# Fitting a nanobody to Q9YBD5

Our starting design was a nanobody that could not be placed with confidence on its target, the protein with UniProt accession Q9YBD5. All structures and binding effects here came from a computer model's assessment of the interface, and none was measured.

The target: MEGEGLLVRKIRSGVVIDHIPPGRAFTMLKALGLLPPRGYRWRIAVVINAESSKLGRKDILKIEGYKPRQRDLEVLGIIAPGATFNVIEDYKVVEKVKLKLPEESQGVLRCPNPTCITRKEREKAVSKMVLVSQDPPAYRCVYCGTTVMGDEIHDLISP

The starting nanobody: EVQLVESGGGVVQPGGSLRLSCAASGFTFSEYAMSWVRQAPGKGPEWVSSIYSSGGRTWYADSVKGRFTISRDNSKNTLYLQMNSLRPEDTALYYCAKDFYSWEHFDYSSQGTLVTVSS

Predicted starting complex, target first:
């Protein structure tokens, strides 16, 4: 354990997200609805600005008992592409996923254009945003062509 | 608990101006996009304007574009709406909302601030 150590203490079950770009752990908690008061029922550990051989610096997020939905993985991939998502069962990593920008987002990443058909309640059209750049991250709405990029994409994640 | 307190409404004549404020608490204001929503008597809620968490980009409903200006001061946890060239059609109860897409999650948890534009 010491000297060879895991940067994150193991939990019995839940999720550990490692290699988060510094400053984004709380953005993740916000986007998943896990900040207090809604997140108060979860045992959460947050490591801010740890040393990382991969990134220089990183955040780490550990959520005991958390069972992510597919939508949660999409949200996390938008916020921190390249981070490592670990599913823990019985104190062991049973699944490891590298988060990535989704090629398409439907119903999760919303269009900011107020005239878009997806902003009209009567039309019931679900947003669809397609990835058009990895670096900087950029998405384009399939209905109206509006493009959004960079960290402001995080403002467009549906709660 | 999230609290949003709107102020600055009142009675004005057509062509007049008002500045609305929304004081936010109970969450990290600088991490959220914000919106203004209004509800005229007898009508459903209408999206008015939104601003990114950074303040870097803004959007407006066609009915207010060119007359209203949304802004924010993240150091004061305050959202603003400068309303110029007011029209009787702008008469409504105005609310601020924590999310960019408030029409899907708007719950009217605040009191709002009443704007009446009448001659």
């Amino acid at each position: 354990m010491e000297g060879e150590g895991l940067l994150v203490r193991k939990i019995r079950s839940g999720v550990v997200i490692d290699h988060i770009p510094p400053g984004r752990a709380f953005t993740m908690l916000k986007a998943l609805g896990l900040l207090p008061p809604r997140g108060y029922r979860w045992r959460i550990a947050v490591v801010i600005n740890a040393e990382s051989s991969k990134l220089g610096r990183k955040d780490i997020l550990k959520i005991e008992g958390y069972k992510p939905r597919q939508r949660d993985l999409e949200v996390l991939g938008i916020i921190a592409p390249g981070a490592t998502f670990n599913v823990i069962e019985d104190y062991k990593v049973v699944e490891k996923v590298k988060l990535k920008l989704p090629e398409e987002s439907q119903g999760v990443l919303r269009c900011p254009n107020p005239t878009c058909i997806t902003r009209k309640e009567r039309e019931k059209a679900v947003s669809k945003m397609v990835l058009v750049s990895q670096d900087p991250p950029a998405y384009r709405c399939v209905y109206c062509g509006t493009t959004v990029m960079g960290d402001e994409i995080h403002d467009l994640i549906s709660p | 608990e999230v609290q949003l307190v709107e102020s600055g409404g009142g009675v004005v004549q057509p062509g007049g101006s008002l500045r609305l404020s929304c004081a936010a608490s109970g969450f990290t204001f600088s991490e959220y996009a914000m919106s203004w929503v209004r509800q005229a008597p007898g009508k459903g809620p209408e999206w008015v304007s939104s601003i990114y968490s950074s303040g870097g980009r803004t959007w407006y409903a066609d009915s207010v574009k060119g007359r209203f200006t949304i802004s924010r001061d993240n150091s004061k946890n305050t959202l603003y709406l400068q309303m110029n060239s007011l029209r009787p059609e702008d008469t409504a109860l105005y609310y601020c909302a924590k999310d960019f897409y408030s029409w899907e999650h708007f719950d009217y948890s605040s009191q709002g601030t009443l704007v009446t534009v009448s001659s």

Residues are numbered sequentially along each chain, not by an antibody scheme. Each mutant was built on, and compared with, the best design so far, which we'll call the baseline.

## Around the second and third binding loops

We begin with E104K, which left the prediction as poor as before. This substitution reversed a charge in the binder's third loop, but neither version had a reliable pose, so there were no contacts to interpret.

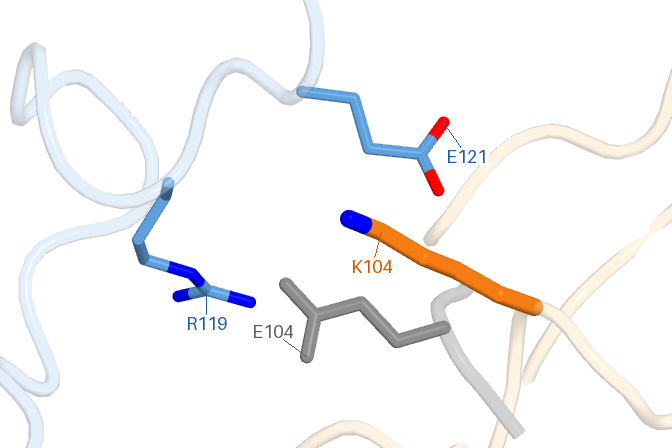
E104K near target Arg119 and Glu121, with the old binder laid onto the new pose, the old side chain gray, the new one orange and target residues blue. In every panel, a dashed line is a polar contact in that particular model; the text follows the consensus of the predictions, so the two can differ.

S54Y with W59F fared no better in the calculation. Adding an aromatic ring to the second loop and shrinking one just beyond it left the placement uncertain, and the starting design remained the baseline.

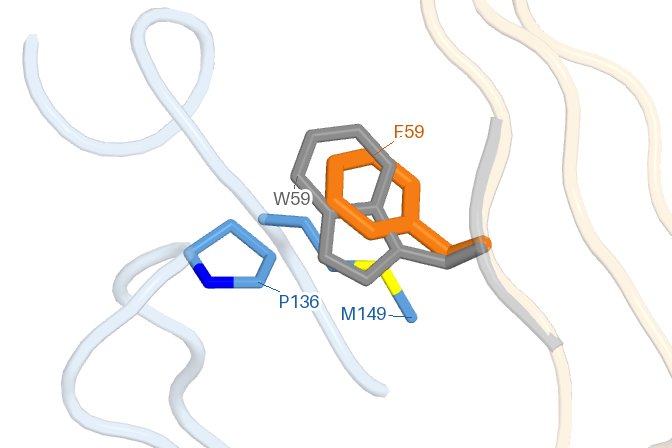
W59F near target Pro136 and Met149, with the old binder laid onto the new pose.

With W59L and S102P, predicted affinity rose, and both were carried forward. The nanobody now had a credible pose, in which its Leu59 rested against target Pro112, a natural pairing of nonpolar groups. Binder Pro102 made no lasting contact, although proline can restrict a loop's shape, so either substitution could have mattered.

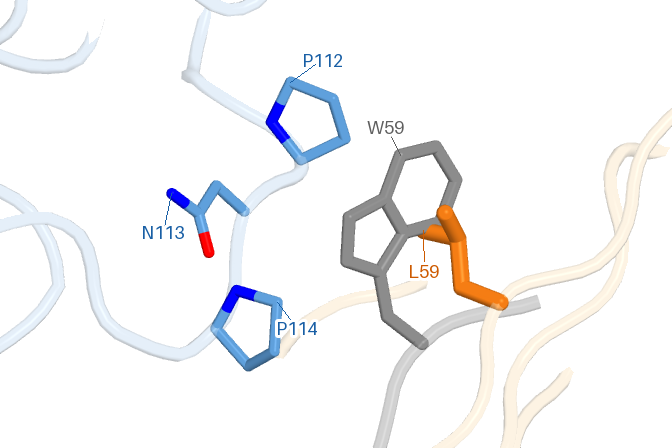
W59L beside target Pro112, Asn113 and Pro114.

## The first loop and its neighbors

The combination of T28L, P102S and H105K was favored by the calculation and became the baseline. Binder Thr28 had only grazed target Leu35, whereas Leu28 packed against Phe26 in a target helix. Nearby, binder Glu31 gained contact with target Thr27. Binder positions 102 and 105 had no steady partners before or after, so the first loop seemed the likeliest source of the gain. Notice that the pose survived the return to Ser102.

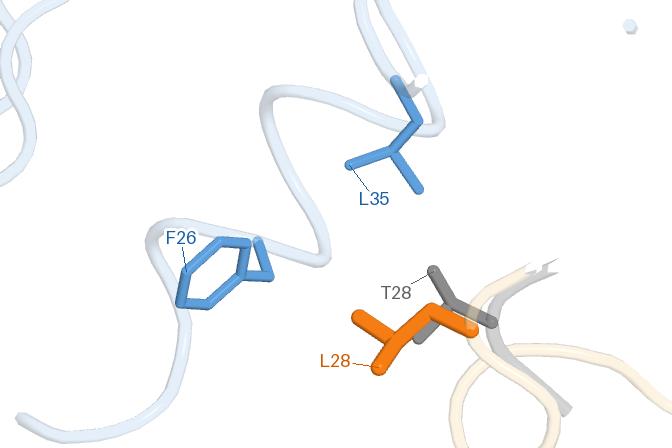
T28L beside target Phe26 and Leu35.

The mutant carrying A33Y, S53K and Y101W was predicted to bind far worse. In the baseline, binder Ala33 sat against target Asp155, and binder Ser53 hydrogen-bonded to the same aspartate. Binder Tyr101 made a backbone hydrogen bond with target Arg119. With all three enlarged, no dependable pose remained. Crowding was a plausible cause, but we cannot single out a substitution.

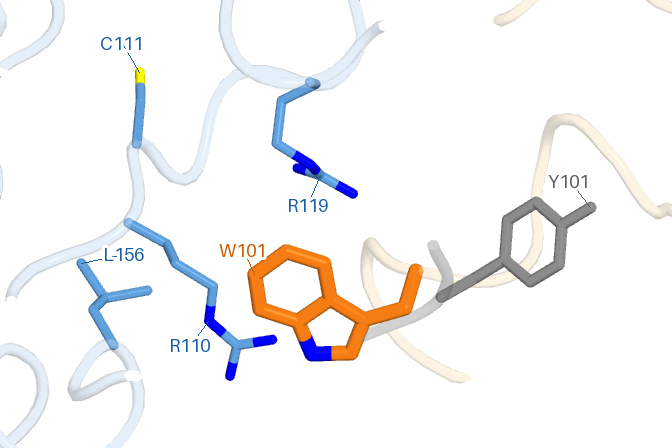
Y101W among target Arg110, Cys111, Arg119 and Leu156.

For L28I with E31D, predicted affinity fell sharply. Binder Leu28 had leaned on target Phe26, while binder Glu31 had contacted target Phe26 and Thr27, hydrogen-bonded to Thr27 and made a backbone hydrogen bond with Lys30. The mutant could no longer be placed reliably. Aspartate keeps glutamate's charge but is one carbon shorter, so it may have lacked the reach.

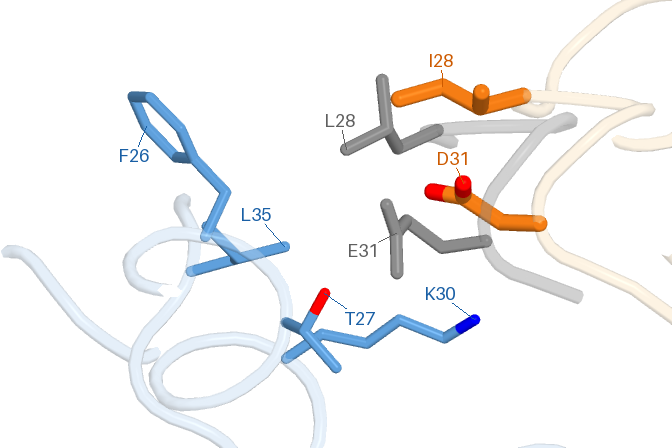
E31D and L28I near target Phe26, Thr27, Lys30 and Leu35.

Pairing L28I with S102A left predicted affinity about level, and the baseline stood. Binder Ile28 lay against target Leu35 instead of Phe26, position 102 still had no steady partner, and binder Trp103 lost its packing with target Pro114. Since isoleucine was tolerated here, E31D became the main suspect in the previous mutant, though it was never tested alone.

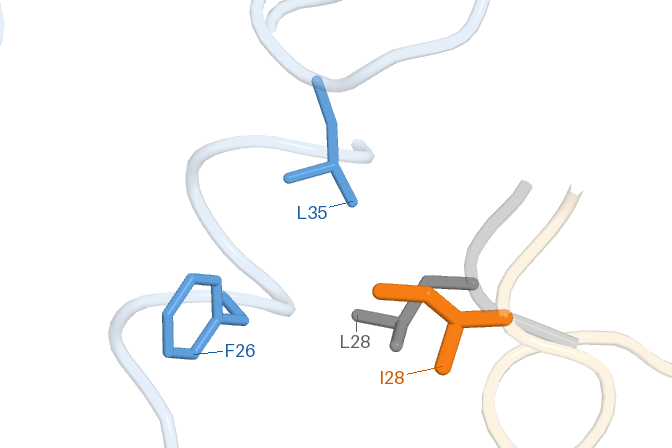
L28I beside target Phe26 and Leu35.

Next came L28W, F106L and Y108R, a mutant predicted to bind better, and all three were kept. Where binder Leu28 had packed only with target Phe26, Trp28 spread across Phe26, Leu35 and Pro36. Binder positions 106 and 108 made no regular contact in either form, and the packing of binder Trp103 against target Pro114 was again lost. The broad indole ring probably helped by covering more nonpolar surface, although its effect was not isolated.

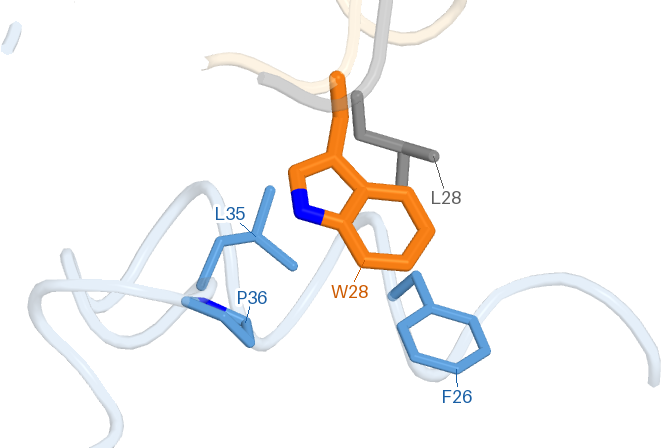
L28W beside target Phe26, Leu35 and Pro36.

## Along the first and third loops

G26E with L106H made little difference to the prediction and was set aside. Binder Glu26, like the glycine before it, merely brushed target Pro37, and binder position 106 still had no consistent contact.

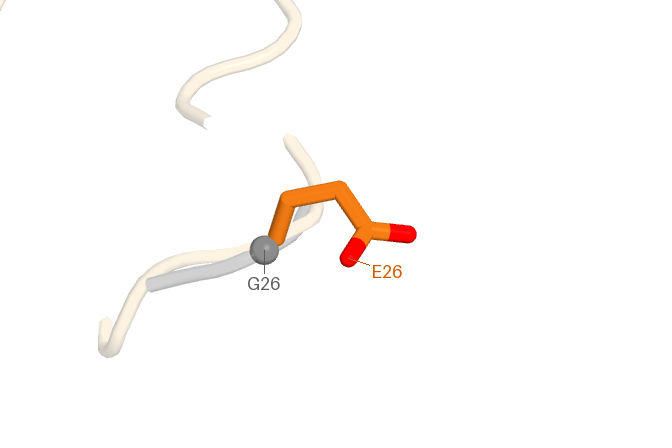
G26E, with no target residue close enough to be drawn.

On its own, L106T was essentially neutral in the calculation, so Leu106 stayed. Neither side chain engaged the target steadily, which may explain why a small polar residue served about as well as a hydrophobic one.

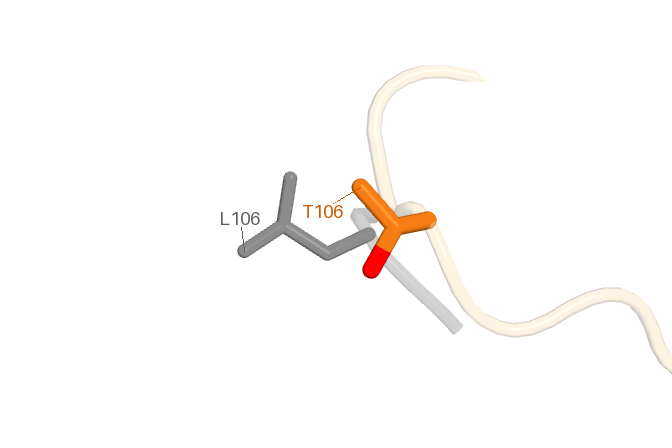
L106T, with no target residue near enough to appear.

The calculation disfavored W103Q, L106F and D107S together. Binder Trp103 had skimmed target Arg119, Gln103 skimmed target Glu121, and positions 106 and 107 stayed unengaged. The larger changes were among their neighbors. Binder Phe100 lost its backbone hydrogen bond with target Arg119, and binder Tyr101 lost both its packing with target Arg110 and its hydrogen bond to that residue's backbone. Binder Asp99 gained a salt bridge to target Arg110, and binder Glu104 met target Glu121, but these apparently did not compensate. The substitutions may have reshaped the third loop.

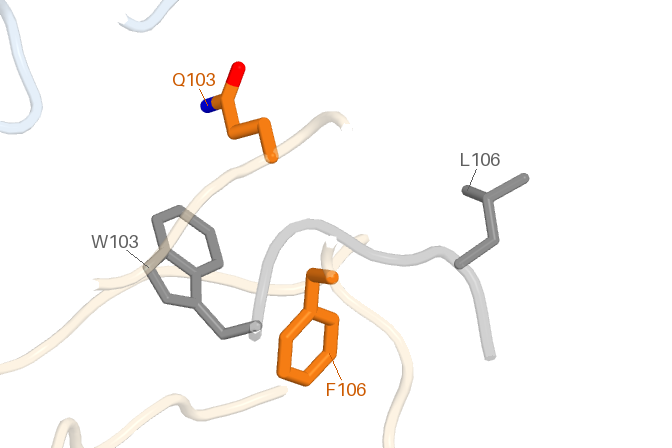
W103Q and L106F, with the old binder laid onto the new pose and no target residue close enough to be drawn.

## Around target Pro112, Glu152 and the arginines

Predicted affinity rose with S30N and L59M, and both entered the baseline. By this stage binder Leu59 was only just reaching target Pro112, and Met59 packed against it. Methionine's longer, flexible side chain plausibly closed the gap. Binder position 30 had no stable contact either way, though an indirect contribution remained possible.

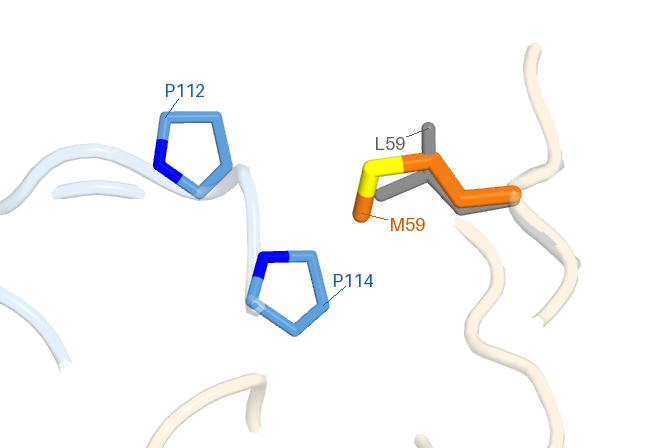
L59M beside target Pro112 and Pro114.

G55S with L106H was predicted to bind about as well as the baseline, and was not kept. Unlike the glycine, binder Ser55 touched and hydrogen-bonded to target Glu152, but binder Arg57 lost its packing with that glutamate. The gain and the loss may simply have cancelled.

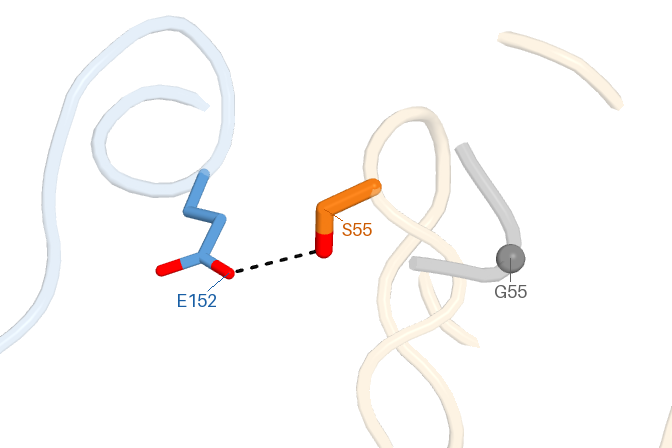
G55S beside target Glu152, with the old binder laid onto the new pose.

Together, N30Y, M59L and L106H were disfavored by the calculation. Binder Tyr30 gained only a glancing touch with target Phe26, His106 found no steady partner, and the return to Leu59 loosened the contact with target Pro112. This supported a role for methionine without proving it.

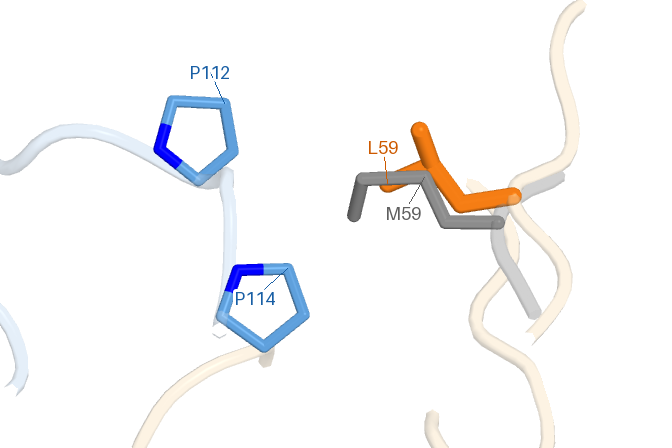
M59L beside target Pro112 and Pro114.

With M59V and E104K, predicted affinity fell. The short binder Val59 lost steady contact with target Pro112. Binder Glu104 had formed salt bridges with target Arg110 and Arg119, whereas Lys104 hardly met Arg119, consistent with repulsion between like charges. Binder Phe100 and Tyr101 also lost packing with target Asp155 and Leu156, respectively. Either substitution could have contributed.

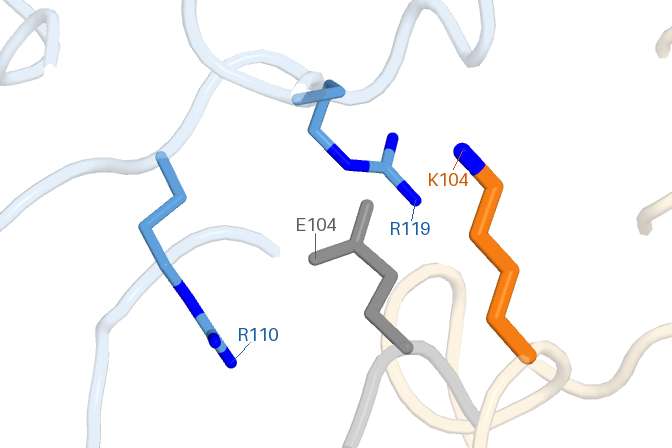
E104K beside target Arg110 and Arg119.

## The whole interface

The best design was the mutant that introduced S30N and L59M. Relative to the start it carried T28W, S30N, W59M, H105K, F106L and Y108R. Its interface was confidently modelled, and it was predicted to bind far better.

Its sequence: EVQLVESGGGVVQPGGSLRLSCAASGFWFNEYAMSWVRQAPGKGPEWVSSIYSSGGRTMYADSVKGRFTISRDNSKNTLYLQMNSLRPEDTALYYCAKDFYSWEKLDRSSQGTLVTVSS

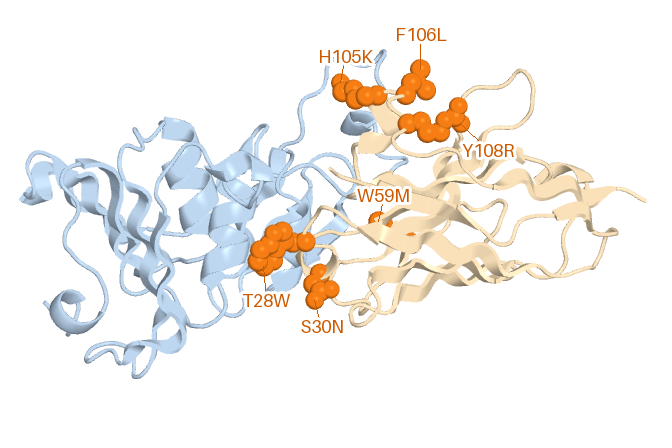
The final complex, with the target pale blue, the binder pale orange and side chains that differ from the start as orange spheres.

So what did this target want? The predictions favored a broad aromatic side chain at binder position 28, over target Phe26 and Leu35, and a long, flexible nonpolar one at 59, against target Pro112. They favored keeping glutamate at binder position 31, to reach target Thr27, and at 104, to pair with target Arg110 and Arg119. Most of these preferences were inferred from combined substitutions.

The favored design also retained the binder's small Ala33 and Ser53 against target Asp155, its Tyr52 and salt-bridging Arg57 at target Glu152, and its Trp47 on target Pro114. The aromatic binder residues Phe100 and Tyr101 combined packing around target Leu156 with hydrogen bonds involving the backbone.

The predictions argued against enlarging binder positions 33, 53 and 101 together, shortening 31 or 59, placing a positive charge at 104, or disturbing the third loop's hydrogen bonds.